# Designing a nanobody against dual specificity protein phosphatase 23

This site asks a binder to meet charged and nonpolar groups within one patch. Arginines and a glutamate lie near an aromatic loop, and covering a charge costs hydration that new contacts must repay. The target is dual specificity protein phosphatase 23 from Heteroscleromorpha, possibly a single domain of it, and the binder is a nanobody. Every structure here, and every gain, loss or lack of change, is a computational estimate rather than a measurement.

Target sequence: MAFSRRSFSSRFSWFIEGKLAGMPWPEGDAVQFLADQGIRVLVNLTTEPASYQKVAESLGIRCITEDIPDFCPPSMEQIQKIMDLIDKSEGPVGIHCAMGCGRTGTILACYLVASEGYTADDAIVETRKRRKGSIETRRQEQAVKDYEESLKKGRQ

Starting nanobody: QVQLQESGGGLVQAGGSLRLSCAASGSISSLNVVDWDRQAPGKQRELVATITSGGVTDYADSVKGRFTISRDNAKNTVYLQMNSLKPEDTAVYYCNAGRKLPDDRIEEYWGQGTQVTVSS

Residues are numbered sequentially along each chain, not by an antibody scheme. Each mutant is built on and compared with the parent sequence, the best design up to that point.

At the start, the binder's Asp35 and Asp37 form salt bridges with target Arg138, and its Asp58 pairs with Arg139, which binder Leu47 and Thr50 also touch. Binder Asn32, Val33 and Val56 cover the target loop bearing Pro69, Phe71 and Cys72. From CDR3, Lys100 and Ile106 meet target Glu136.

## The CDR3 edge and the Arg138 contact

D104G is expected to reduce affinity sharply. Binder Asp104 rests against target Cys101 in the parent, and with glycine the complex cannot be modelled reliably. The lost contact or a looser loop could be responsible.

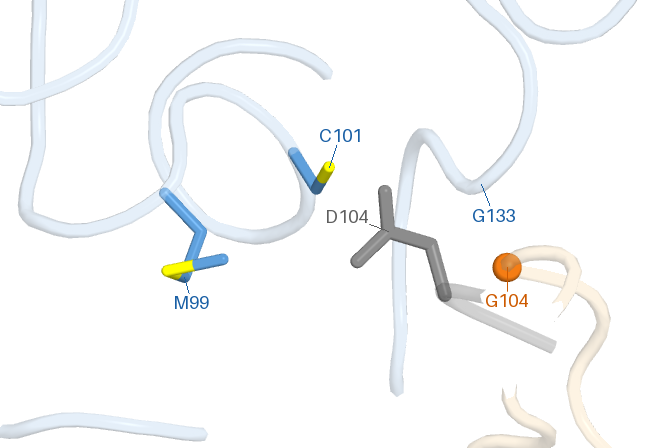
D104G near target Met99, Cys101 and Gly133, with the old side chain gray, the new one orange and target residues blue. In every panel, a dashed line is a polar contact in that particular model; the discussion ignores those that don't recur across predictions.

D35K with D103W is also expected to hurt badly. In the binder, Asp35 pairs with target Arg138, while Asp103 only grazes target Lys132. The mutant has no dependable binding geometry. Lysine facing arginine suggests repulsion, but the bulky tryptophan may share the blame.

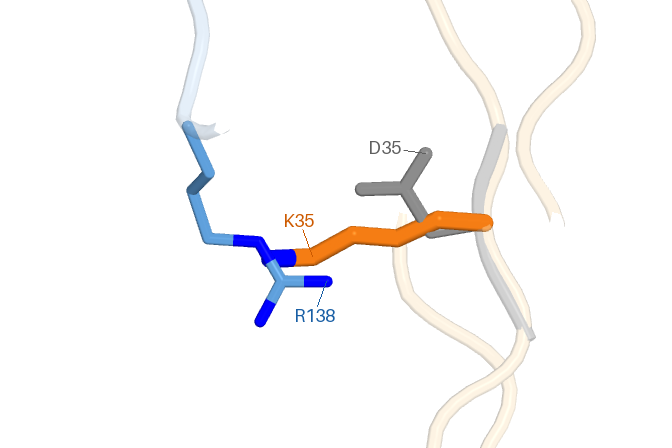
D35K beside target Arg138, with the mutant laid onto the parent's pose.

D35Y is expected to enhance affinity. The CDR1 tyrosine gives up the salt bridge but lies against target Arg138 and hydrogen-bonds to its backbone. Binder Val33 also gains contact with target Thr137, and binder Thr52 with Phe71. The broader fit probably repays the lost charge pair. This mutant becomes the parent sequence.

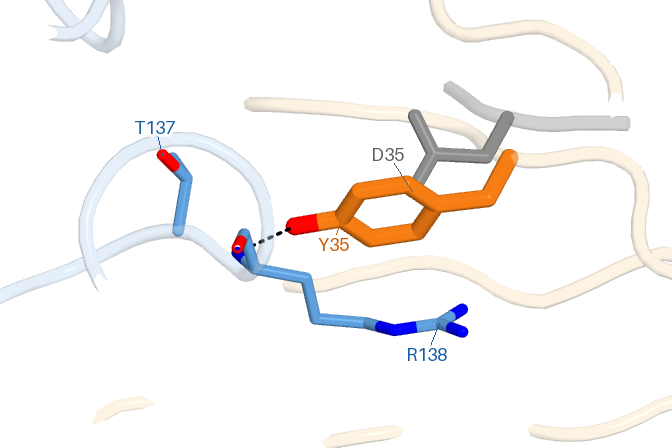
D35Y beside target Thr137 and Arg138.

Combining G98E with D104G is expected to help. Binder Gly98 has no stable contact, whereas glutamate reaches target Thr137 and Arg138 and hydrogen-bonds to the arginine's backbone. Binder position 104 trades target Cys101 for a faint touch on Gly133. The binder's Val33, Tyr35 and Val56 add contacts with target Phe71, Arg139 and Pro69, respectively. Glutamate is the plausible contributor, since D104G alone hurts an earlier parent, but G98E is never tested alone. Both substitutions are carried forward.

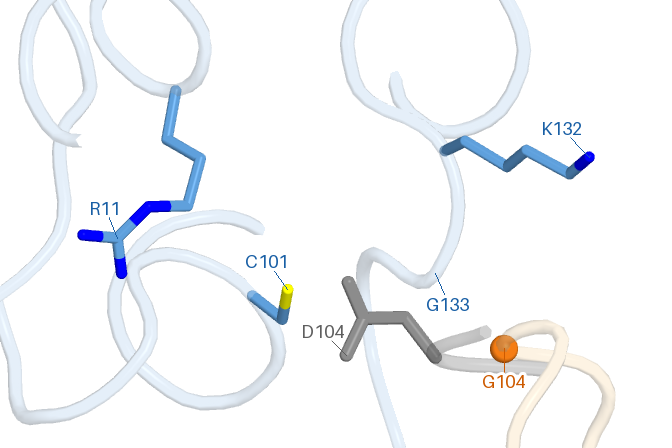
D104G with target Arg11, Cys101, Lys132 and Gly133.

The reversion Y35D is expected to lower affinity greatly. Aspartate restores the salt bridge to target Arg138, and binder Glu108 forms one too. However, tyrosine's backbone hydrogen bond and its contact with both target arginines disappear. In this background, charge pairing apparently cannot replace them.

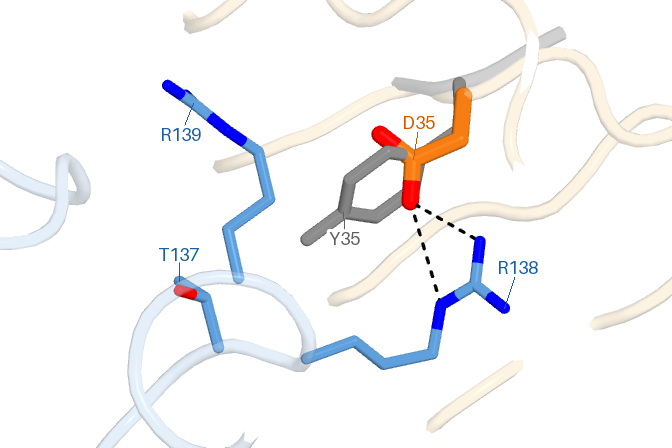
Y35D with target Thr137, Arg138 and Arg139.

## CDR2 and Arg139

A large loss of affinity is expected from D58K. Binder Asp58 lies against target Arg139 and forms a salt bridge with it. Lysine would bring like charges together, which may explain why no credible complex emerges.

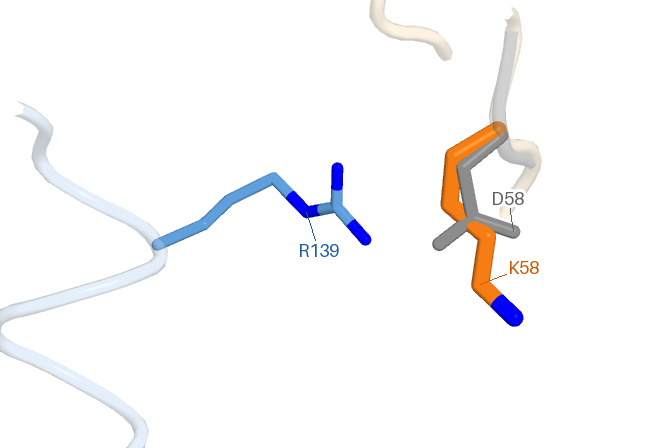
D58K beside target Arg139, with the mutant laid onto the parent's pose.

D58G is likewise expected to hurt severely. Glycine loses the salt bridge and merely brushes target Pro69. The binder shifts, so that its Asp37 and Asn96 engage target Arg139 and its Ile106 meets Thr137. Meanwhile, binder Tyr35 loses target Arg138, and binder Val33 loses Thr137. Since removing the charge and reversing it both hurt, Asp58 seems to hold the binder in register.

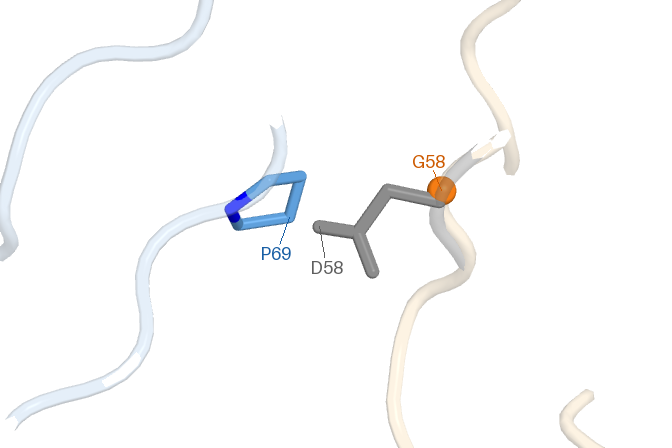
D58G near target Pro69, with the parent laid onto the mutant's pose.

## CDR1 and CDR3 around Thr137 and Arg138

E98Y is expected to reduce affinity steeply. The parent's Glu98 fits against target Thr137 and Arg138 and bonds to the backbone there, while the tyrosine mutant cannot be placed with confidence. A rigid, neutral ring may be unable to imitate a flexible acid.

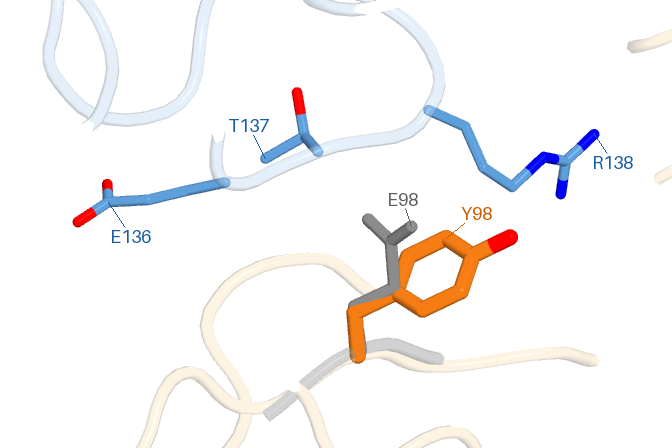
E98Y with target Glu136, Thr137 and Arg138, the mutant laid onto the parent's pose.

Together, S53G, E98P, D103M and E108D are expected to hurt considerably. Binder Pro98 still touches target Thr137 but loses Arg138. Binder positions 53 and 103 lose faint contacts with target Phe71 and Lys132, and position 108 stays marginal to Arg138. The binder moves, its Tyr35 leaving target Arg138 to bond with the Phe71 backbone and its Val33 leaving Thr137. Losing Glu98 is a likely cause, though it is not isolated.

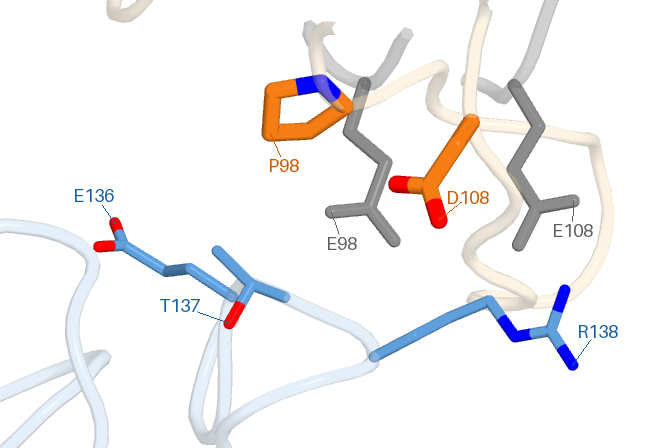
E98P and E108D with target Glu136, Thr137 and Arg138.

The set I28L, L31F, Y35D and L101G is expected to enhance affinity. Binder positions 28, 31 and 101 make no lasting target contact before or after. Asp35 exchanges tyrosine's contacts for a salt bridge with target Arg138, and binder Glu98 now forms one as well. Binder Lys100 gains target Gly133, and Ile106 gains Thr137. In return, the binder's Val33, Asp58 and Glu98 lose close packing with target Phe71, Arg139 and Thr137, respectively.

Because Y35D alone hurts the same parent, the accompanying substitutions evidently matter. They may reshape the loops, but the contacts do not show how. All four enter the parent sequence.

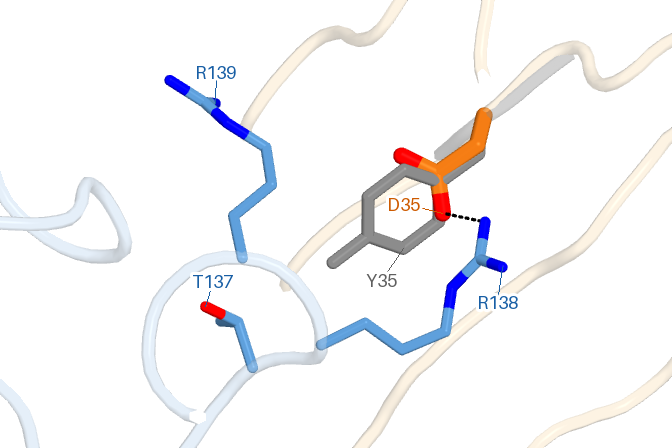
Y35D with target Thr137, Arg138 and Arg139.

Affinity is expected to fall far with E98D, P102M, D103R and I106A. Aspartate keeps the charge of binder Glu98 but shortens its reach toward target Arg138. Alanine removes most of the side chain that touches target Glu136, Thr137 and Glu141. Binder positions 102 and 103 only skim target Lys132, which the new arginine might repel. No reliable model distinguishes these explanations.

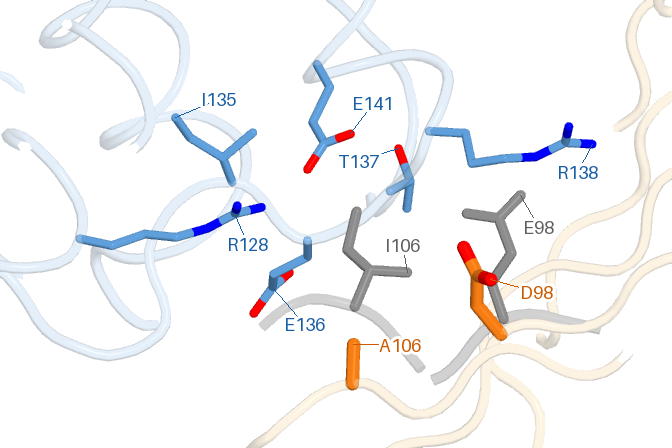
I106A and E98D with target Arg128, Ile135, Glu136, Thr137, Arg138 and Glu141, the mutant laid onto the parent's pose.

The mutant carrying V33I, N96F, D103T and E108F is expected to suffer a large drop in affinity. In the parent, Val33 touches target Thr137, Asn96 and Asp103 lightly touch Arg138 and Lys132, and Glu108 pairs with Arg138. The mutant's placement is uncertain, but the phenylalanines could crowd that arginine while depriving it of an acidic partner.

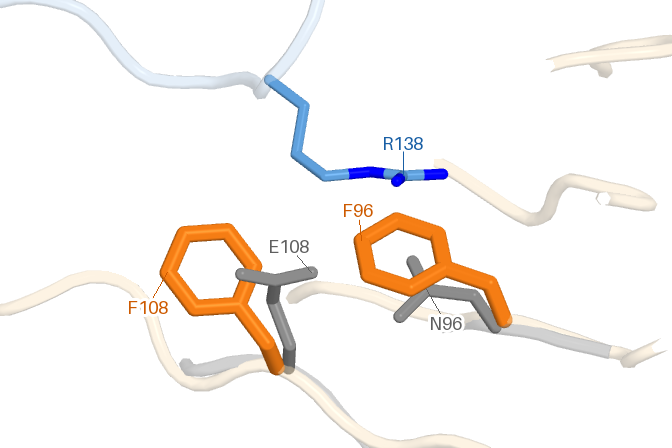
E108F and N96F around target Arg138, with the mutant laid onto the parent's pose.

## The Pro69 to Cys72 loop and the neighboring arginine

V56S with E98G is expected to hurt markedly. Binder Val56 covers target Pro69 and Cys72, whereas the smaller, polar serine scarcely reaches Pro69. Gly98 gives up all of glutamate's interactions with target Arg138. Binder Asp35 and Asn96 close in on that arginine, but Glu108 loses its packing there, as Lys100 does at target Glu136. Either substitution could account for the loss.

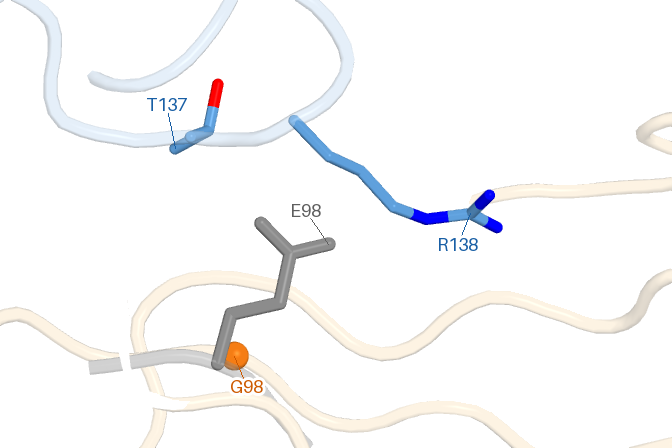
E98G beside target Thr137 and Arg138.

Pairing N32W with V33T is expected to reduce affinity substantially. Binder Asn32 sits against target Phe71, and Val33 against Thr137. Tryptophan may be too large, or threonine too polar, but the mutant yields no trustworthy complex to inspect.

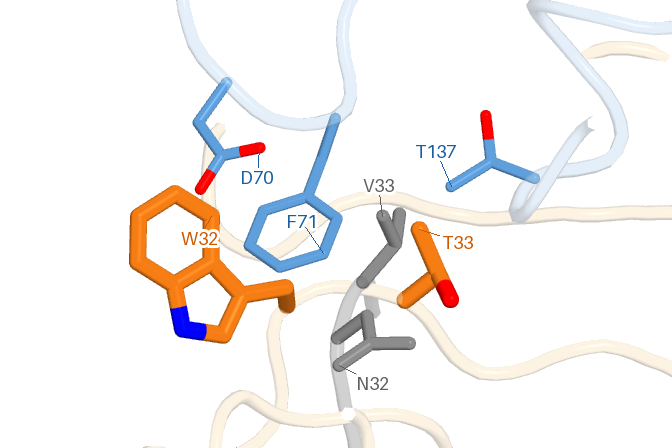
N32W and V33T with target Asp70, Phe71 and Thr137.

N32Y, T52L, E98A and E108L are jointly expected to hurt a great deal. The first two enlarge binder residues that touch target Phe71, and the others remove acids paired with target Arg138. The binding geometry is unresolved, leaving both crowding and lost charge plausible.

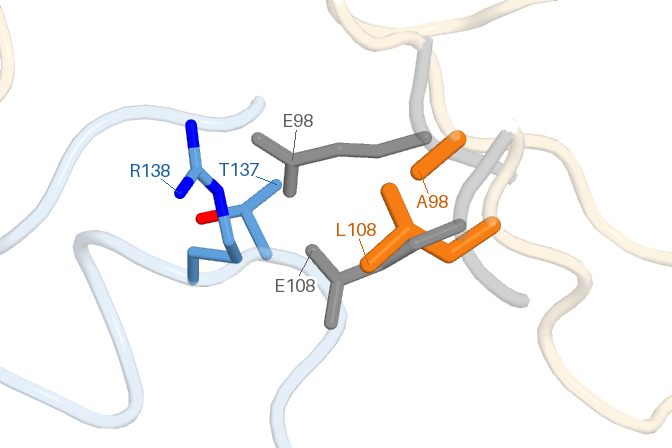
E98A and E108L with target Thr137 and Arg138, the mutant laid onto the parent's pose.

## What the target asks of a binder

The best design carries I28L, L31F, G98E, L101G and D104G, with position 35 back at aspartate. Its interface is modelled with confidence, and its predicted affinity is far better than the starting nanobody's.

Final nanobody: QVQLQESGGGLVQAGGSLRLSCAASGSLSSFNVVDWDRQAPGKQRELVATITSGGVTDYADSVKGRFTISRDNAKNTVYLQMNSLKPEDTAVYYCNAERKGPDGRIEEYWGQGTQVTVSS

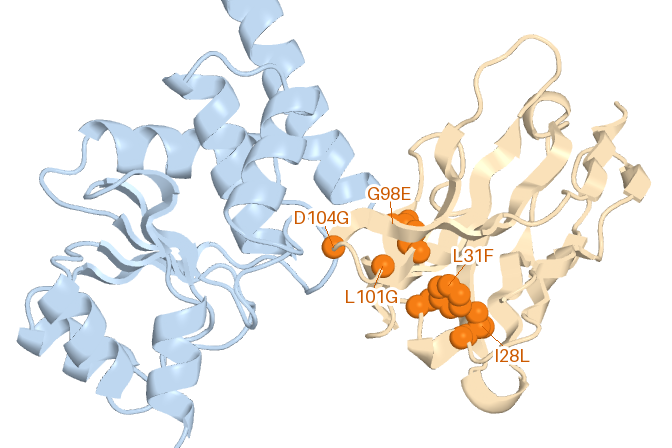
The final complex, with the target pale blue, the binder pale orange and side chains that differ from the start as orange spheres.

The predictions favor acidic partners for the target's arginines. Arg138 is met by binder Asp35, Asp37, Glu98 and Glu108, with Trp110 alongside. Glu98 also reaches its backbone, and every mutant replacing that glutamate fares much worse, although only E98Y isolates the position. Position 35 can take tyrosine or aspartate, depending on the surrounding sequence. Target Arg139 favors binder Asp58, flanked by Leu47 and Thr50.

Around this core, the models favor modestly sized side chains: binder Asn32 and Thr52 at target Phe71, Val56 at Pro69 and Cys72, and Val33 at Thr137. Binder Lys100 pairs with target Glu136 and bonds to the Gly133 backbone, while Ile106 spans Glu136, Thr137 and Glu141. These preferences are less certain, since none is tested singly.

The predictions argue against lysine facing either arginine, against removing the acid at binder position 58 or 98 and, more tentatively, against added bulk beside target Phe71. They also favor judging each substitution in context, since D104G and Y35D each hurt alone yet appear in combinations expected to help.